A surface made largely of loops and short structural segments poses a mixed chemical problem. Charged side chains, aromatic rings and backbone groups lie close together, and a partner must fit their shape while compensating for the water it displaces. Here that surface belongs to a bacterial Rieske domain-containing protein, and the partner is a helical minibinder of 94 residues. All structures and binding effects described are computed, and none has been measured.

Target sequence: MPNAAFMFVKLASQSELPAEGEAKEFALGDKVICVANVNGVISAIDNVCLHRGGPLGQGTIEGDKLVCPWHGWQWDPKTGQAAHNPAAKLAIYPLKIENGEVMIEV

Starting binder: SLEEELKRAVEREDAYEVIKVMAEIKENLLPENQPKLQEAINDVYAFLKQEPKLKKRKGYTPEEHEQLKKDFLQATYEAVMELLREDEEEKARQ

In silico complex, binder last:
């Protein structure tokens, strides 16, 4: 059977990316994507915290974890896993930068 | 009413008053529903505990922080109102 095509879409311009140690929200249609910069590594993850829906892109980076601003749940932005419950996992999105544009696969 | 007091506390973004009113609401709930409201109270305390770090985020303005707090308190208000509706329905069956 043919594989489904992967589709990269523009999320933002590269200049809009969060600085090291920061996270930011980006709209993509009906979705909001959290982009985190941890030690220079850019990750894209679902913005809705599984605990109670807090907006992860408005949170903080502490060490190598993304911290939800509502209740402080900690997430690994590279894997989508919650620090205290690895079975709790958020979707992550492959990301690349082409011609100054940040592209993610949805 | 306590519902009106809660709404005003949320509109004023006064999280400590929100906790105070929620505690009063909890005392009027059926015992089986009191733990659910206590969880919501604990969630407000958790937000307050990390608020100093949130305010220090580089690149965030006081206005962005206030919007975050407003959204959080509104979500809290909606959760409490849903629990109140459930509790009233349960009381009517008893």
């Amino acid at each position: 059977m043919p594989n489904a095509a992967f589709m990269f879409v523009k999320l933002a311009s590269q200049s809009e990316l969060p600085a090291e140690g920061e996270a930011k929200e980006f709209a993509l249609g009906d979705k909001v994507i959290c982009v985190a910069n941890v030690n220079g590594v850019i990750s894209a993850i679902d913005n809705v915290c599984l605990h109670r829906g807090g907006p992860l892109g408005q949170g903080t980076i502490e060490g190598d974890k993304l911290v939800c601003p509502w209740h402080g749940w900690q997430w690994d932005p590279k894997t989508g896993q919650a620090a205290h419950n690895p079975a709790a996992k958020l979707a992550i999105y492959p990301l690349k930068i082409e011609n100054g544009e940040v592209m993610i696969e949805v | 009413s306590l519902e009106e007091e809660l709404k005003r506390a949320v509109e004023r973004e006064d999280a400590y008053e929100v906790i105070k009113v929620m505690a009063e609401i909890k005392e009027n709930l059926l015992p089986e529903n009191q733990p659910k409201l206590q969880e919501a109270i604990n969630d407000v305390y958790a937000f307050l505990k990390q608020e100093p770090k949130l305010k220090k985020r580089k690149g965030y303005t006081p206005e962005e922080h206030e919007q975050l707090k407003k959204d959080f308190l509104q979500a809290t208000y909606e959760a409490v109102m849903e629990l109140l509706r459930e509790d009233e329905e349960e009381k009517a069956r008893q």

Each design is made from the current lead, the best binder up to that point, and is compared with it. All changes are in the binder. The first lead is the starting sequence, which cannot be placed reliably on the target.

## Design 1: F47V

The predicted effect of F47V on binding is negative. The change replaces an aromatic ring in helix 3 with a small, branched side chain. Less nonpolar surface may be the cause, but neither version has a dependable placement from which to judge. F47 is retained.

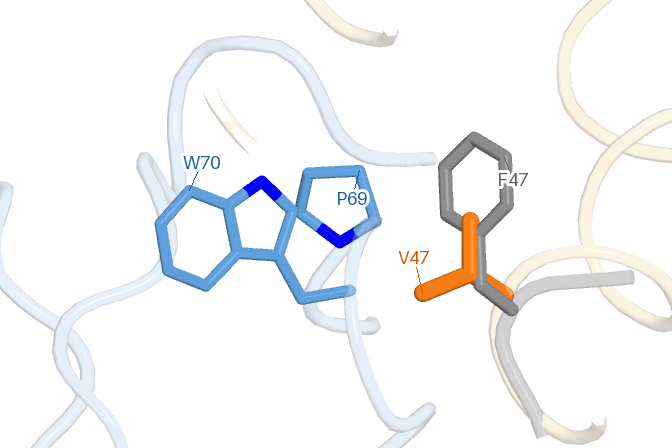
F47V near target P69 and W70, with the old side chain in gray, the new one in orange and target residues in blue. Dashes in these pictures mark polar contacts in a single prediction; the text follows the consensus of the predictions, so the two can differ.

## Design 2: F47L/R57T

The affinity of the F47L/R57T variant is estimated to be lower than that of the current lead. Helix 3 again loses its ring, while the following loop trades a long, positive side chain for a short, neutral one. With the binding geometry still uncertain, the loss cannot be traced to a contact or to either change alone. Both are discarded.

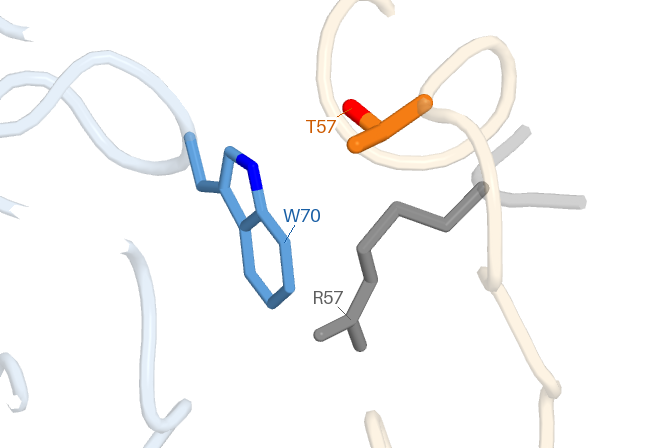
R57T near target W70, with the old binder laid onto the new pose.

## Design 3: R57K/E88A

Introduced into the binder, R57K/E88A improves the predicted affinity. The complex now has a defined arrangement, in which the binder's loop residue K57 hydrogen-bonds to the backbone of target Q58 and G59 and lies against G59 and T60. Binder A88, in helix 4, has no persistent contact with the target.

Lysine's flexible chain and terminal ammonium group suit backbone carbonyls, which makes R57K a tempting explanation. The changes are not tested separately, however, and removing a negative charge at position 88 could also matter. The double variant becomes the current lead.

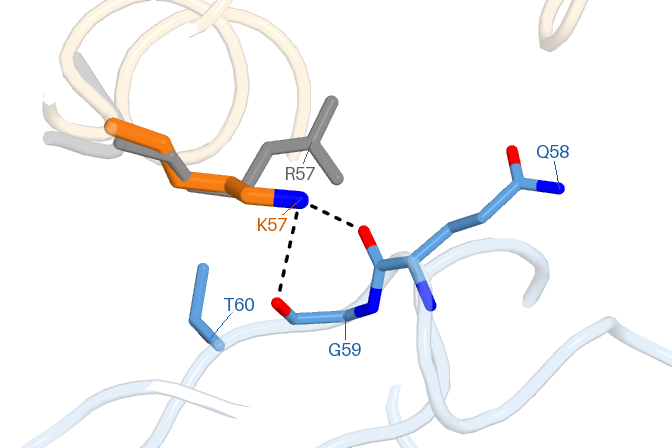
R57K with target Q58, G59 and T60.

## Design 4: T76I

With T76I, the binder is predicted to hold the target about as firmly as before. Neither threonine nor isoleucine at this helix 4 position engages the target consistently, so the lost hydroxyl probably has little to do at this interface. The lead keeps T76.

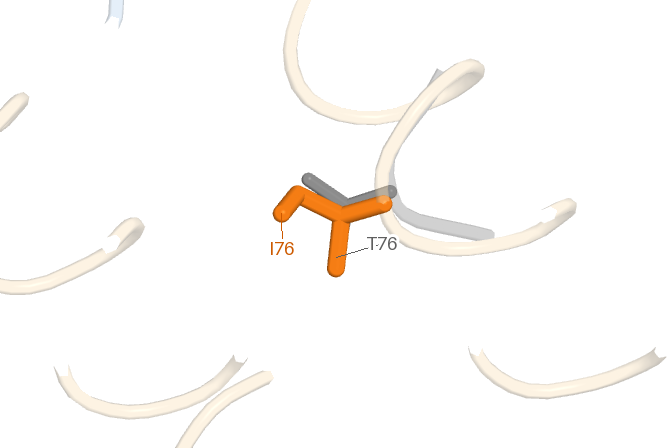
T76I, with no target residue near enough to be drawn.

## Design 5: Q50I

Given Q50I, binding is expected to be essentially unaltered. In helix 3, binder Q50 hydrogen-bonds to the backbone of target C68 and P69. Isoleucine cannot make these bonds and instead rests against target P69, W70, H71 and G72. Nonpolar contact plausibly offsets the lost polar interactions, and the change is not adopted.

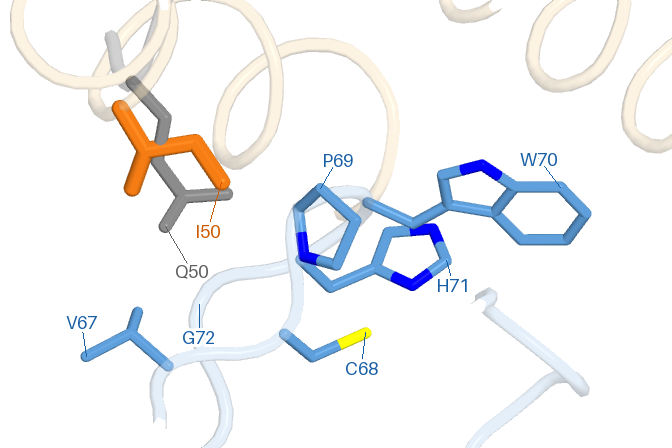
Q50I with the target segment from V67 to G72.

## Design 6: A75L

Compared with the current lead, the binder carrying A75L shows a large loss of predicted affinity. Binder A75, in helix 4, sits against target W70, whereas the leucine variant has no reliable binding geometry. The likely reading is that a methyl group fits beside the indole ring and a larger group prevents close approach. A75 stays.

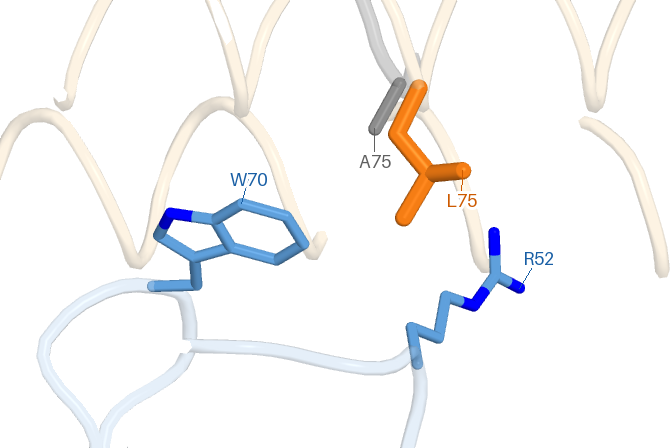
A75L with target R52 and W70.

## Design 7: Q50T

The computed effect of Q50T on binding is neutral. Threonine, shorter than glutamine, loses the hydrogen bonds to target C68 and P69 and only grazes the stretch from C68 to G72. A new hydrogen bond between the backbones of binder F47 and target W70 may compensate. Together with Q50I, this suggests that the glutamine's bonds are replaceable, although the lead retains Q50.

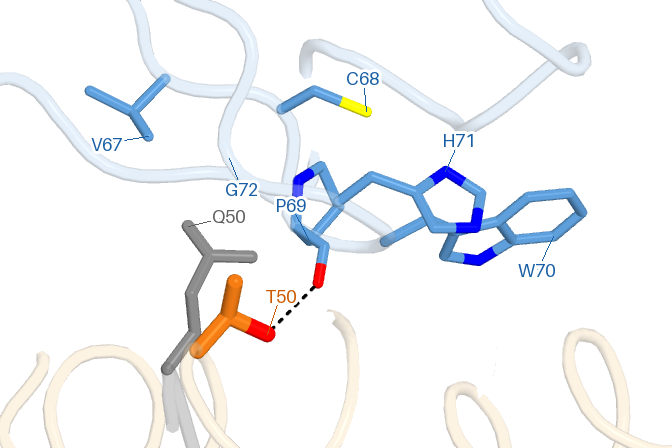
Q50T with the target segment from V67 to G72.

## Design 8: D43Y

The D43Y variant's affinity is estimated to be far lower than that of the current lead. Binder D43, in helix 3, forms a salt bridge with target R52 and contacts H71. With tyrosine there, the binder can no longer be positioned with confidence. The change both removes the charge that complements arginine and adds a bulky ring, and either could be responsible. D43 is kept.

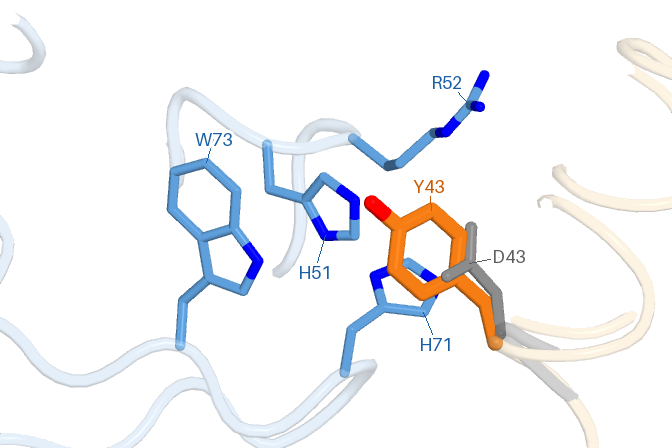
D43Y with target H51, R52, H71 and W73, the variant laid onto the earlier design's pose.

## Design 9: Y60R

Introducing Y60R gives an improved affinity in the model. The binder's loop tyrosine has no lasting target contact, but arginine reaches the backbone of target Q58 and hydrogen-bonds to it. Binder K57 also shifts, giving up its own bond to Q58 and its contact with target T60, while gaining a bond to the backbone of target A23 and settling against Q58.

The benefit may come from two long hydrogen-bond donors together engaging more of the target's backbone. Y60R is carried forward.

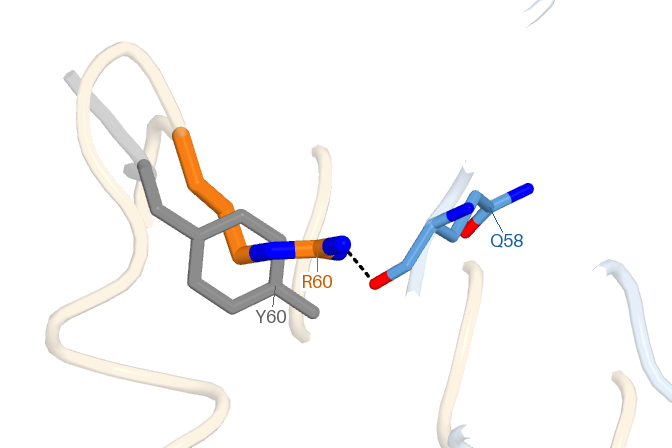
Y60R with target Q58.

## Design 10: L54S

With L54S, the binder is predicted to hold the target much less firmly. Binder L54, in helix 3, lies against the nonpolar ring of target P69, and the serine variant lacks a trustworthy placement. A small, polar side chain probably cannot replace this hydrophobic contact, and it may also weaken the helix. L54 remains.

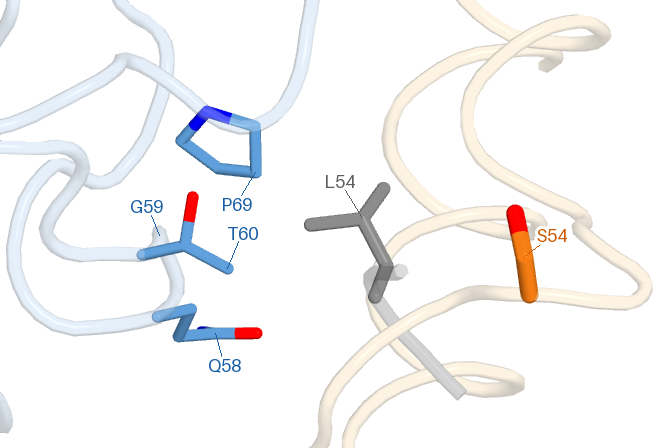
L54S with target Q58, G59, T60 and P69, the variant laid onto the earlier design's pose.

## Design 11: A46N

Given A46N, the model expects much the same binding. Binder A46, in helix 3, contacts target H71, which asparagine only brushes. The position appears to tolerate a somewhat larger, polar group without profiting from it, and the lead keeps alanine.

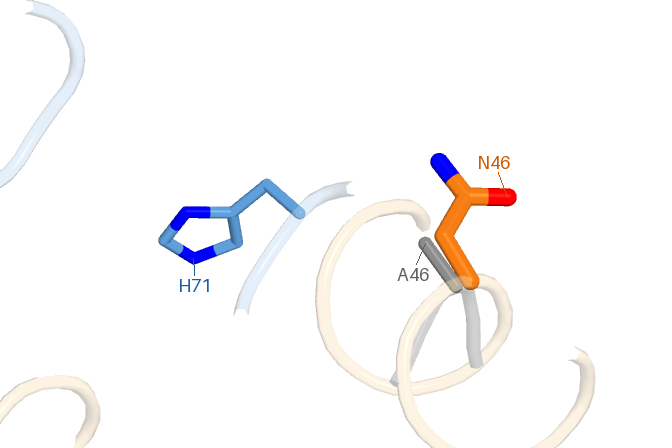
A46N with target H71.

## Design 12: F72A

Relative to the current lead, the binder carrying F72A shows a large gain in predicted affinity. Binder F72, in helix 4, lies against target W70 and H71. Alanine preserves contact with W70 and makes a backbone hydrogen bond to H71. Other binder residues gain contacts too: K53 meets target T60, D71 meets target W70, and T76 hydrogen-bonds to target H71.

The phenyl ring may have acted as a spacer, touching the target while holding its neighbours away. A residue can thus make contacts and still be too large for its position. F72A joins the lead.

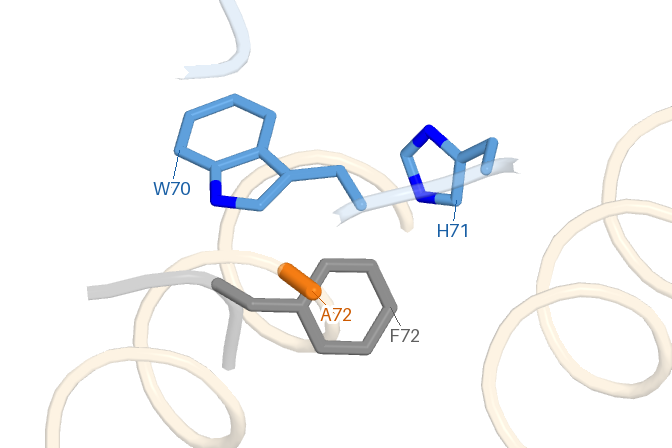
F72A with target W70 and H71.

## Design 13: R60M

The modelled effect of R60M on binding is negative. In the current lead, loop residue R60 both rests against target Q58 and hydrogen-bonds to its backbone. Methionine is also long, but has neither a charge nor a side-chain donor, and it makes only glancing contact with Q58. Since tyrosine also fares worse than arginine here, the position seems to favor a flexible, positively charged donor. R60 is retained.

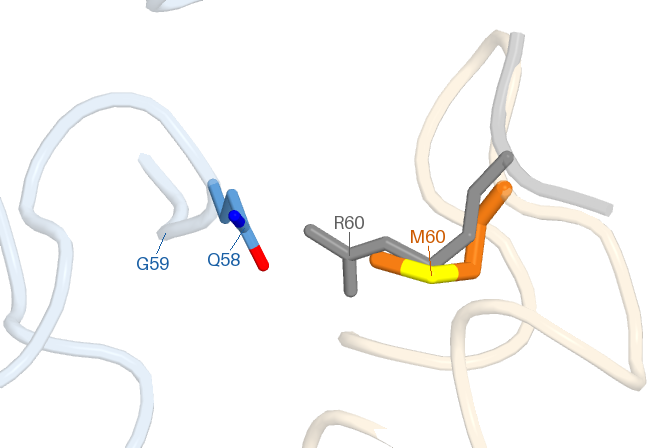
R60M with target Q58 and G59.

## Design 14: N28Q/T76I

The N28Q/T76I variant's affinity is estimated to be close to that of the current lead. Binder position 28, in helix 2, has no sustained target contact with either amide. Unlike in design 4, T76 now has a hydrogen bond to target H71 to lose, and isoleucine replaces it with nonpolar contact to the same residue. Binder K58 also loses contact with target E22. These effects may roughly cancel, though the two changes are not separated. Neither is adopted.

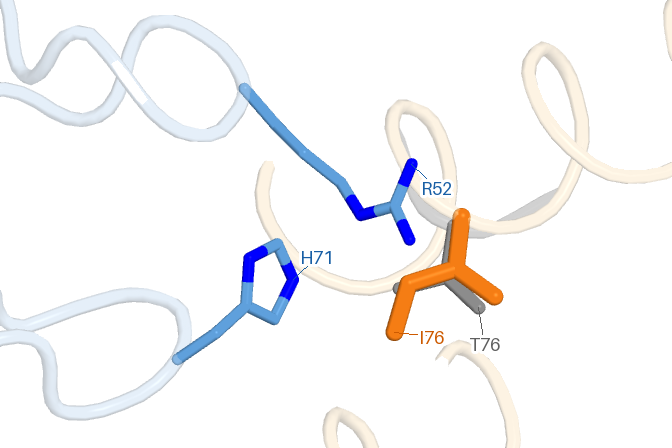
T76I with target R52 and H71.

## Design 15: E4A/L83I

Introduced together, E4A/L83I leave the predicted affinity about the same. Binder positions 4, in helix 1, and 83, in helix 4, make no regular contact with the target before or after, which is consistent with the neutral result. The lead is unchanged.

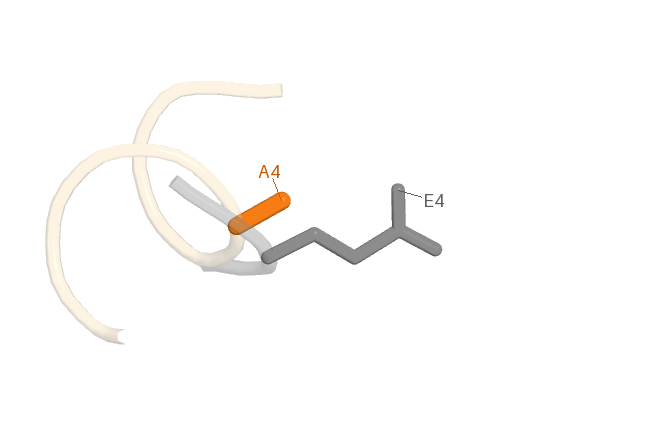
E4A, with no target residue near enough to be drawn.

## Design 16: A72V

With A72V, the binder is expected to hold the target less firmly. Valine still contacts target W70 from helix 4, but the hydrogen bonds from binder positions 72 and 76 to target H71 both disappear. Alanine thus outperforms both valine and phenylalanine, suggesting that even modest bulk here hinders close approach. A72 is kept.

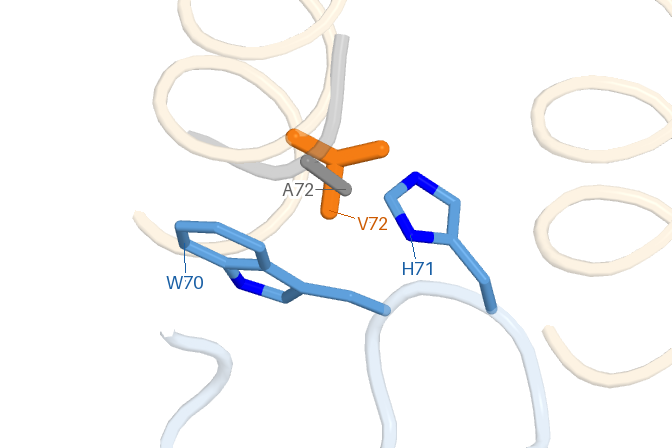
A72V with target W70 and H71.

## What the target asks of a binder

The best binder overall is design 12, which carries R57K/Y60R/F72A/E88A. Its predicted binding is far better than that of the starting sequence, and its interface is modelled with confidence.

Final binder: SLEEELKRAVEREDAYEVIKVMAEIKENLLPENQPKLQEAINDVYAFLKQEPKLKKKKGRTPEEHEQLKKDALQATYEAVMELLREDAEEKARQ

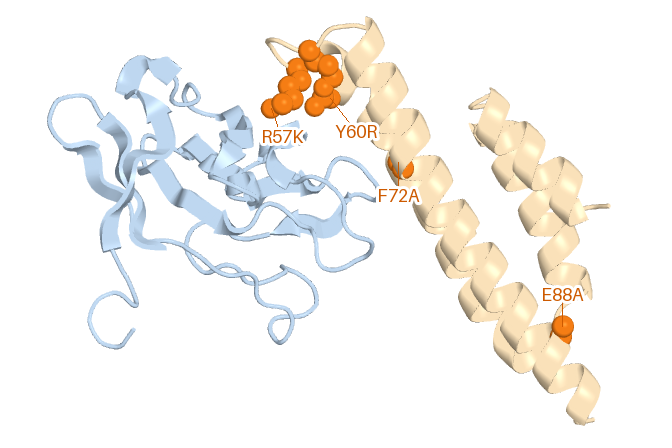
The whole final complex, with the target in pale blue, the binder in pale orange and side chains that differ from the start as orange spheres.

The predictions favor a binder whose helices 3 and 4 fit closely around target P69, W70 and H71. On helix 3, they favor an acidic residue at 43 opposite target R52 and a hydrophobic one at 54 against P69. Phenylalanine at 47 lies against W70 and also appears preferred, although it is tested only before the complex is well defined. On helix 4, alanine is favored at both 72 and 75, where W70 seems to leave little room. In the connecting loop, long, positive donors suit the target backbone at A23, Q58 and G59, with more direct evidence for binder R60 than for K57.

Binder positions 46, 50 and 76 tolerate the alternatives tried. The predictions argue against adding bulk at 72 or 75, exchanging the acid at 43 for a large neutral ring, placing a small polar residue at 54, or removing the charged donor at 60.